Biochemist: The target is the flagellar biosynthesis repressor FlbT from Acetobacteraceae: MSETRSPRGAGRLVLDLRAGDRMLVNGAALQFKTRTSVMLSNRARFLFGKQIMSPEDARTPARRVYFAIQAAYIAEEDERDQFVAMARGLADEYAAATTSATARSVLALAIADLEIGDCWEAMRRVRVLFPHDDAMLNASAGAPVSAAAPS

The starting binder is a nanobody, numbered sequentially rather than by an antibody scheme: DVQLVESGGGLVQPGGSLRLSCAASGFPFSIFAQSWFRQAPGKEREFIGAIKPLGGRTYYADSEKGRFTISRDNSKNTLYLQMNSLRPEDTAVYYCAAQLFVPATSEGLYDYWGQGTLVTVSS

The predicted pose of the binder on its target:
């Protein structure tokens, strides 16, 4: 699986794709039937590979925030404000619930990015919290978690 | 777990109407695009229409122009298909499907599917 490049980068981006890979570009969903290479010759909002979070994985506080920002980032203009509002609400909820000063600082920066419409930066900031969430989940999961209960 | 359950199928006479429902659970319903597909006996599954997340714009296959209406109620986590002026060729198993963020016409882009509900249109 090829790593995606920042959509804010200047110049061309070349992606190597395997059969079955998916990409979201400017509100379109692409599925690649065969192995191929694709060049993005100008800037575009896109999500590819491990940037595309599965709903099953969007079960921790930071991942839920990230998932909502992802929706806002790729959304068409007429939907974006609603997704931004959802993402902001989830970020506020996490900030109110956490005892981590580091997590509050990261969330404050992500909220500030959302307020100026910078969904890509907000996603980058929130992703920093994924190991934090995982550490807290492991600490609270002294008993086994069944496969039917991952949130 | 993500779950989609269709209901409302049954027997209806030609020219009649039927409303299908698809109840969703186990995922953030409002950020999914959702779609209806159908499969007649011996045929490939075909796209009927889709709706964008948050109840946005709807899209329909050309063959269904004007007879079918898709809507969603995010407060009830439910997708609907209103079918009017039904014909015998509408007889099929009807499926709802969901995928992240963006609607599509290809069944291969949908990650989540219901088990289907049978609609029979017969005199």
């Amino acid at each position: 699986m090829s790593e995606t490049r920042s959509p804010r980068g200047a110049g061309r981006l070349v992606l190597d794709l395997r059969a079955g890979d998916r990409m979201l570009v400017n509100g379109a969903a692409l599925q690649f039937k065969t192995r191929t290479s694709v060049m993005l010759s100008n800037r575009a909002r896109f999500l590819f590979g491990k940037q595309i979070m599965s709903p099953e994985d969007a079960r921790t506080p930071a991942r839920r925030v990230y998932f909502a920002i992802q929706a806002a980032y790729i959304a068409e203009e007429d939907e974006r404000d609603q997704f931004v509002a959802m993402a902001r609400g989830l970020a506020d909820e996490y900030a109110a619930a956490t005892t981590s000063a580091t997590a509050r600082s990261v969330l404050a920066l992500a909220i500030a990015d959302l307020e100026i419409g910078d969904c890509w930066e907000a996603m980058r900031r929130v992703r920093v919290l994924f190991p934090h969430d995982d550490a807290m989940l492991n600490a609270s999961a002294g008993a086994p978690v069944s496969a039917a209960a991952p949130s | 777990d993500v779950q989609l359950v269709e209901s409302g199928g049954g027997l209806v006479q030609p020219g009649g109407s039927l409303r299908l429902s698809c109840a969703a659970s186990g995922f953030p319903f409002s950020i999914f695009a959702q779609s209806w597909f159908r499969q007649a006996p011996g045929k490939e599954r075909e796209f009927i229409g889709a709706i964008k997340p948050l109840g946005g714009r709807t899209y329909y296959a050309d063959s269904e122009k004007g007879r079918f209406t898709i809507s969603r109620d995010n407060s009830k986590n439910t997708l609907y298909l209103q079918m009017n002026s039904l014909r015998p060729e509408d007889t099929a198993v009807y499926y709802c499907a969901a995928q992240l963020f963006v609607p599509a016409t290809s069944e291969g882009l949908y990650d989540y599917w219901g088990q289907g509900t049978l609609v029979t249109v017969s005199s």

Where does it sit?

Structural biologist: Across FlbT helices bearing Pro55, Glu56, Phe67, Ala71, Ile74 and Phe83, strands bearing Arg22, Leu24, Ala29 and Gln31, and an acidic loop with Glu76, Asp78 and Glu79. Every structure here, and every gain, loss or neutral effect, is computed rather than measured.

Biochemist: Can you tell me whether Gly108 to Glu, in the binder's CDR3, damages the interface?

Structural biologist: No, it is predicted to benefit binding, and it carries forward. Glycine makes backbone hydrogen bonds to target Arg22 and Gln31. Glutamate keeps the first, loses the second and adds a salt bridge to target Lys33, which may explain the gain.

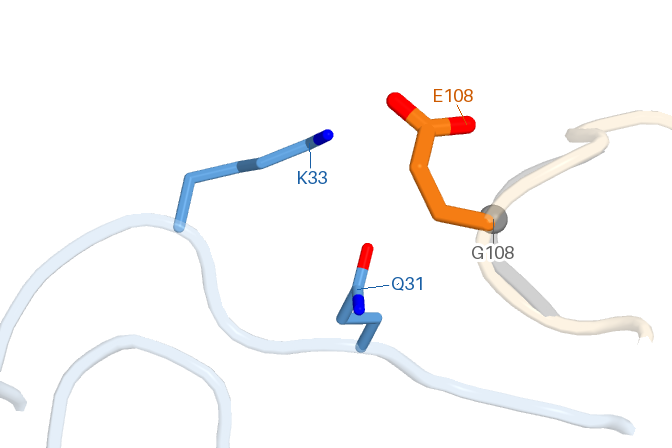
Gly108 to Glu, with the old residue gray, the new one orange, and target Gln31 and Lys33 blue. Here and below, any dashes link polar atoms that lie close in one sampled model; the description keeps to bonds found in a majority of the models.

Biochemist: Is Phe32 to Tyr, in CDR1, tolerated without loss of affinity?

Structural biologist: No, predicted affinity falls, so phenylalanine stays. Both rings rest on target Pro55, and tyrosine also reaches Phe67. Binder Pro28 gains contact with Phe67 too, but binder Phe27, Leu100 and Val102 each lose a contact. The added hydroxyl may unsettle the surrounding packing.

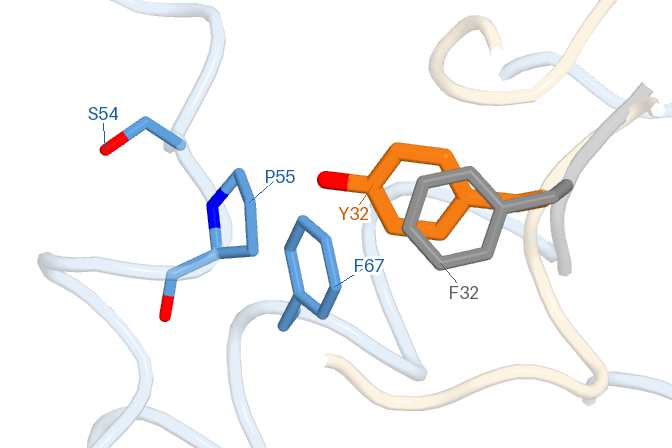
Phe32 to Tyr, with target Ser54, Pro55 and Phe67.

Biochemist: What does Phe101 to Gly, in CDR3, do to complex formation?

Structural biologist: Complex formation is predicted to be strongly disfavoured. The ring lies against target Leu24, Ile52, Phe67, Gln70, Ala71 and Ile74. With glycine, the binder cannot be placed reliably, probably because nothing fills that largely hydrophobic pocket and the loop becomes more flexible.

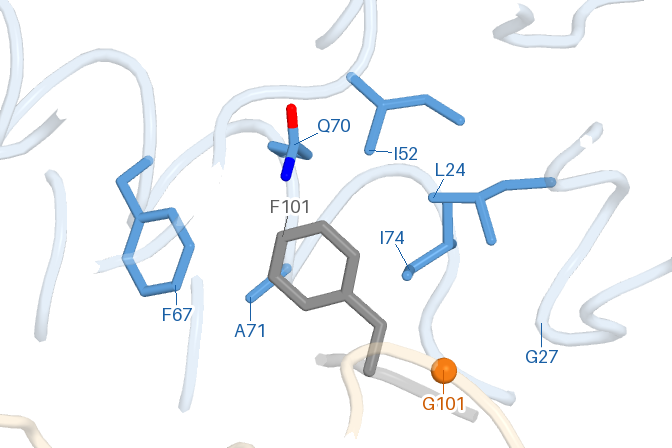
Phe101 to Gly, with target Leu24, Ile52, Phe67, Gln70, Ala71 and Ile74.

Biochemist: Should I prioritize Phe27 to Glu, in CDR1, when choosing binders to make?

Structural biologist: There is no particular reason to; predicted binding is about the same. Phenylalanine contacts target Pro55 and Phe67, whereas glutamate only grazes Pro55, so that packing appears dispensable. The best design so far keeps Phe27.

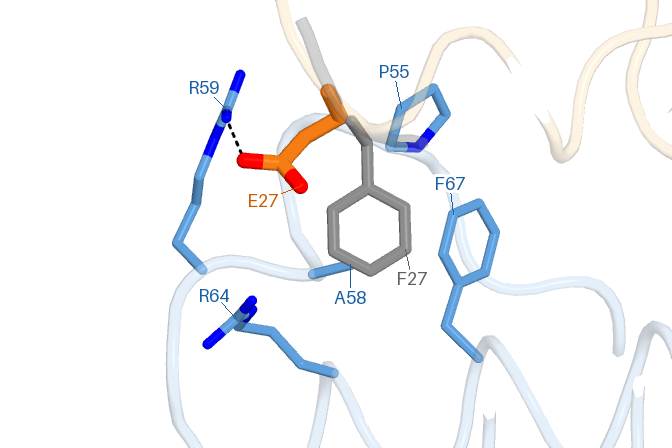
Phe27 to Glu, with target Pro55, Arg59, Arg64 and Phe67.

Biochemist: Is Phe101 to Lys expected to increase affinity?

Structural biologist: No, a large decrease is expected, and no convincing binding arrangement emerges. Lysine has a long hydrocarbon stem, but taking the ring's place among target Leu24, Phe67 and Ile74 would presumably bury its charge.

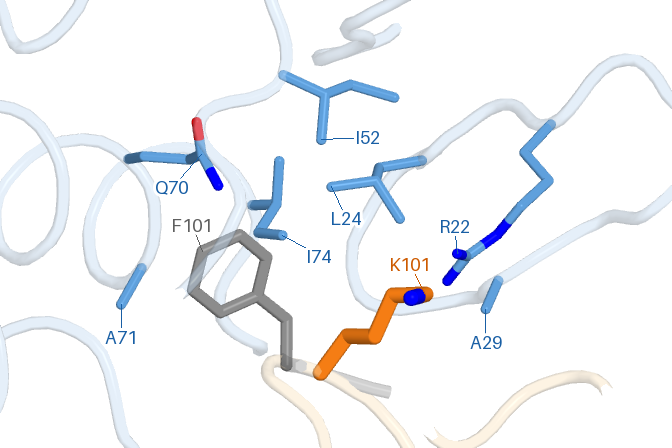
Phe101 to Lys, with target Leu24, Ile52, Gln70, Ala71 and Ile74.

Biochemist: Does Val102 to Tyr, next along CDR3, damage the interface?

Structural biologist: Yes, modelled binding suffers badly. Valine fits against target Leu24, Gly27, Ala28 and Ala29, while the tyrosine variant has no dependable pose. Those mostly small residues allow a close approach, which probably leaves no room for a ring.

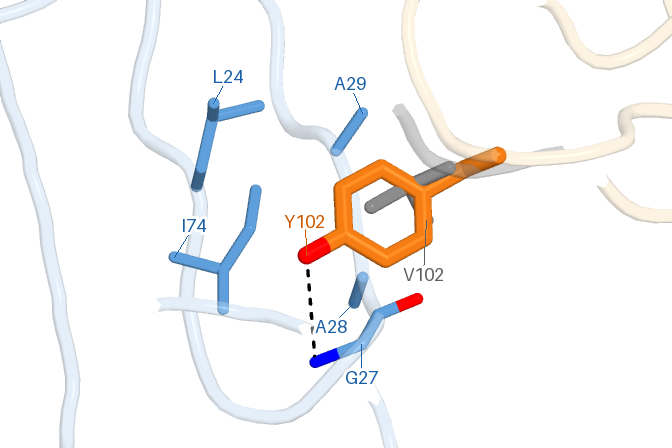
Val102 to Tyr, with target Leu24, Gly27, Ala28 and Ala29.

Biochemist: Is Tyr112 to Phe, also in CDR3, tolerated?

Structural biologist: No, predicted affinity drops sharply. Tyrosine leans on target Pro55 and hydrogen-bonds to Glu56; with phenylalanine, the binder's placement becomes uncertain. Only the hydroxyl is removed, which points to that hydrogen bond as important.

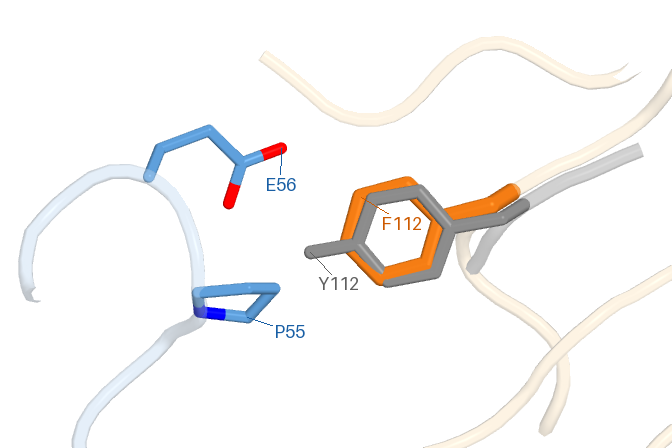
Tyr112 to Phe, with target Pro55 and Glu56.

Biochemist: How does Ile31 to Ser, in CDR1, affect complex formation?

Structural biologist: It is predicted to be strongly favoured, and Ser31 joins Glu108 in the best design so far. Isoleucine touches target Phe67 and Met86, serine only Phe67. Binder Phe27 also loses Phe67, and Tyr112 loses Pro55. In CDR2, however, Lys52 gains a salt bridge to target Asp78, and Leu54 gains packing and a backbone hydrogen bond with target Glu79. Removing isoleucine may let the binder settle against the acidic loop.

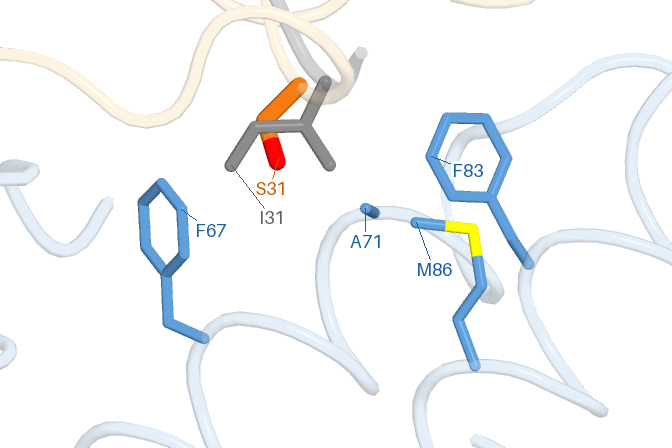
Ile31 to Ser, with target Phe67, Ala71, Phe83 and Met86.

Biochemist: Should I prioritize Phe101 to Leu?

Structural biologist: No, deprioritize it; computed binding falls steeply. Leucine retains target Gln70, Ala71 and Ile74 but loses Leu24 and Phe67, and new packing of binder Tyr112 against target Pro55 and Glu56 does not compensate. Hydrophobicity alone seems insufficient without the ring's reach.

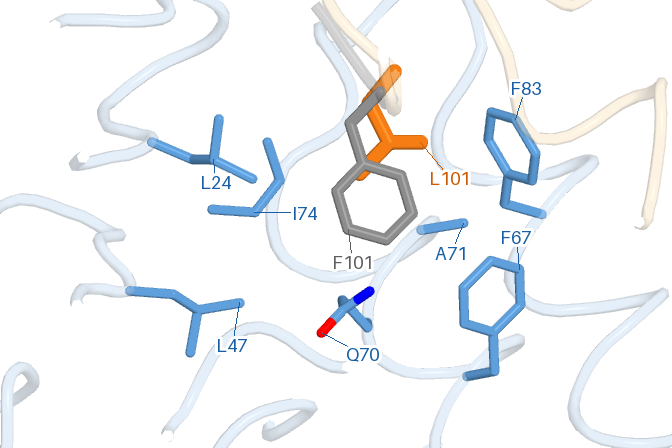
Phe101 to Leu, with target Leu24, Phe67, Gln70, Ala71 and Ile74.

Biochemist: Is Glu108 to Leu expected to increase affinity?

Structural biologist: No, a large decrease is expected. Local contacts don't explain it: in the best design so far, Glu108 no longer bridges to target Lys33 and only brushes Arg22, whereas leucine makes a backbone hydrogen bond to Arg22. Elsewhere, binder Lys52 gains a salt bridge to target Glu79 and Tyr112 regains Pro55, but binder Gly55 and Gly56 lose their backbone hydrogen bonds to Glu79. The cost may lie in that rearrangement.

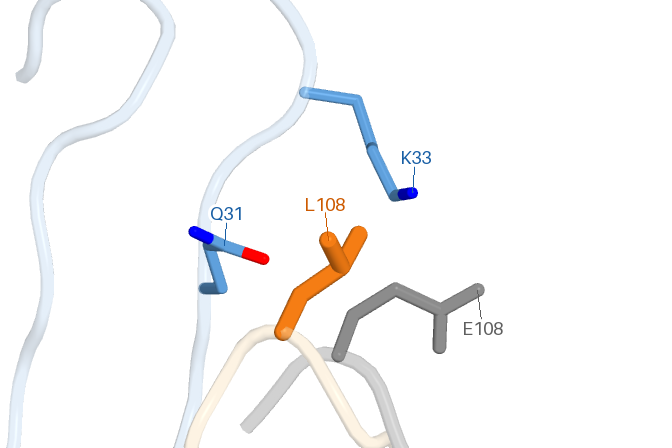
Glu108 to Leu, with target Gln31 and Lys33.

Biochemist: Would Lys52 to Glu, in CDR2, damage the interface?

Structural biologist: Yes, binding is predicted to suffer greatly. Lysine forms salt bridges with target Glu76 and Asp78 and lies against Glu79. Glutamate yields no trustworthy complex, plausibly because the acidic loop repels it.

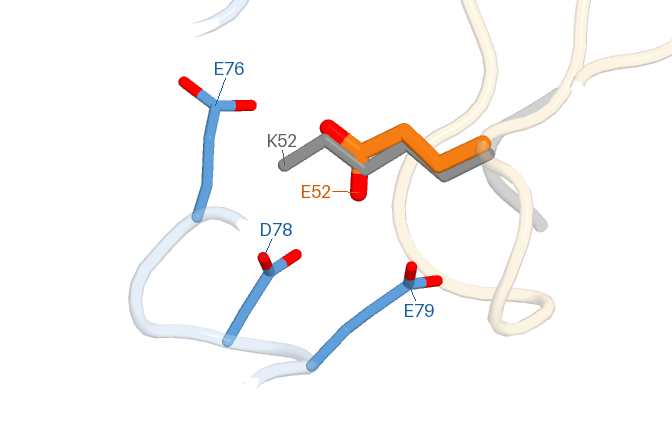
Lys52 to Glu, laid onto the earlier design's pose, with target Glu76, Asp78 and Glu79.

Biochemist: Can CDR3 take Leu100 to Asp without losing affinity?

Structural biologist: No, the predicted loss is large. Leucine sits against target Phe67, and with aspartate the binding mode is unresolved. A carboxylate would probably shed water beside that ring and gain little in return.

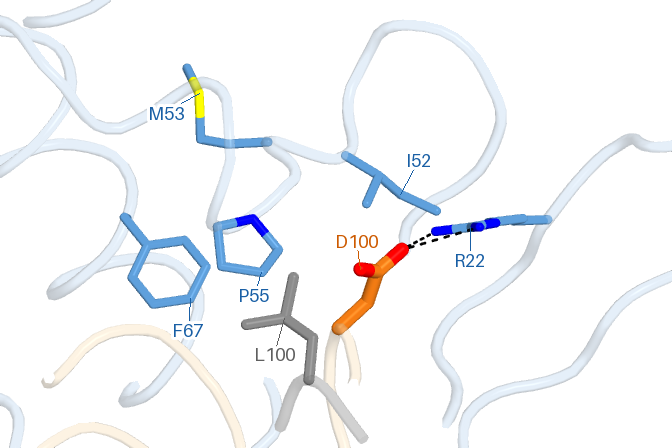
Leu100 to Asp, with target Ile52, Met53, Pro55 and Phe67.

Biochemist: What do you predict for complex formation with Ser31 to Met?

Structural biologist: It is predicted to be essentially unaffected, so serine stays. Methionine keeps target Phe67 and adds Ala68 and Phe83, while binder Tyr112 regains Pro55, without evident benefit. Since a long side chain fits, isoleucine's drawback may be its branching near the backbone rather than its size.

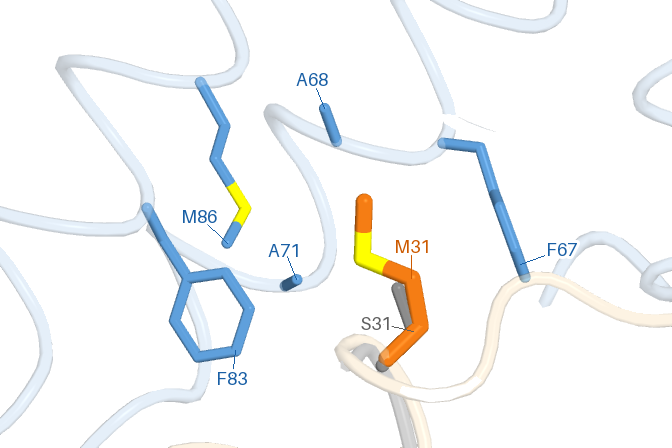
Ser31 to Met, with target Phe67, Ala68 and Phe83.

Biochemist: Does Gln99 to Ile, in CDR3, deserve priority?

Structural biologist: Yes, predicted binding rises, and the substitution carries forward. Both residues make only glancing contact with target Arg22, so the contacts don't explain this step. Isoleucine might support the loop's shape, but that is conjecture.

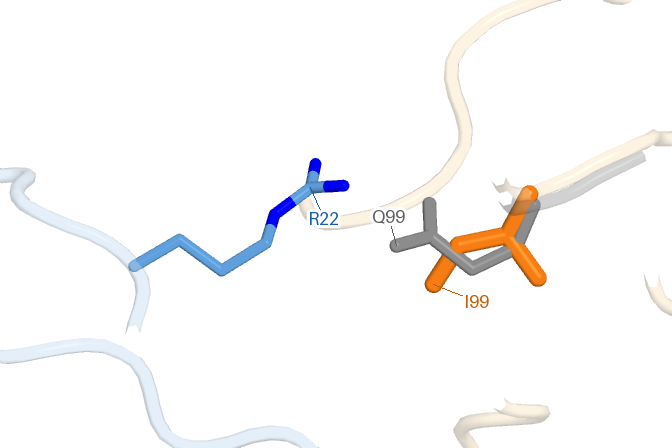
Gln99 to Ile, with target Arg22.

Biochemist: Is Leu109 to Asp, in CDR3, expected to increase affinity?

Structural biologist: No, a steep decrease is expected. Leucine covers target Arg22, Ala29 and Gln31 and makes a backbone hydrogen bond to Arg22. Aspartate merely skims Gln31 and forms no salt bridge with the arginine, suggesting that this strand surface needs nonpolar bulk.

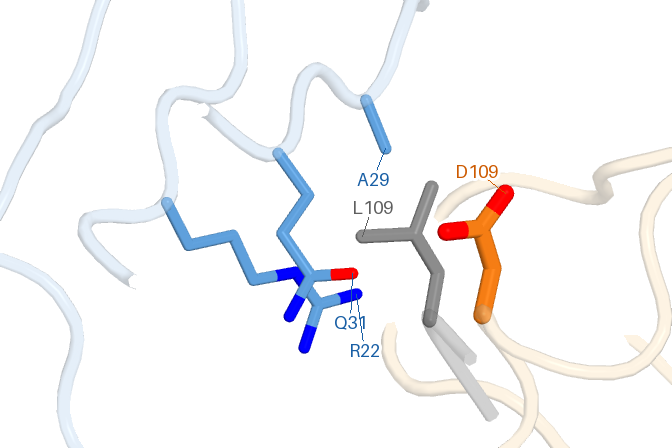
Leu109 to Asp, with target Arg22, Ala29 and Gln31.

Biochemist: Which design is best overall?

Structural biologist: The one combining Ile31 to Ser, Gln99 to Ile and Gly108 to Glu. It is predicted to bind far better than the start, with a confidently modelled interface: DVQLVESGGGLVQPGGSLRLSCAASGFPFSSFAQSWFRQAPGKEREFIGAIKPLGGRTYYADSEKGRFTISRDNSKNTLYLQMNSLRPEDTAVYYCAAILFVPATSEELYDYWGQGTLVTVSS

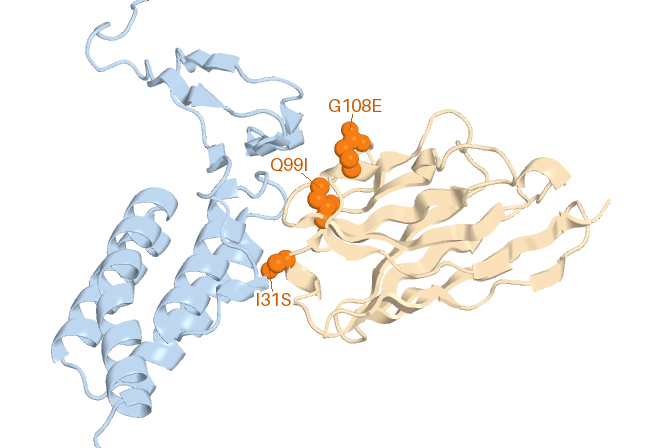
The whole final complex, target pale blue and binder pale orange, with binder Ser31, Ile99 and Glu108 as orange spheres.

Biochemist: So what does this target want from a binder?

Structural biologist: The predictions favour a closely fitted hydrophobic CDR3: Phe101 spanning the pocket between target Leu24, Phe67 and Ile74, Leu100 against Phe67, and compact Val102 and nonpolar Leu109 on the strands. Around that core, they favour a hydroxyl on binder Tyr112 for target Glu56, a positive Lys52 for the acidic loop, and CDR2 backbone hydrogen bonds to target Glu79. They also prefer serine or methionine to isoleucine at binder position 31, along with Glu108 and Ile99, for less certain reasons.

On the binder, they argue against shrinking or charging position 101, a bulky ring at 102, acids at 52, 100 or 109, leucine at 108, tyrosine at 32 and phenylalanine at 112. Extra contacts alone do not reliably improve predicted binding, so each substitution is best judged by its effect on the whole interface.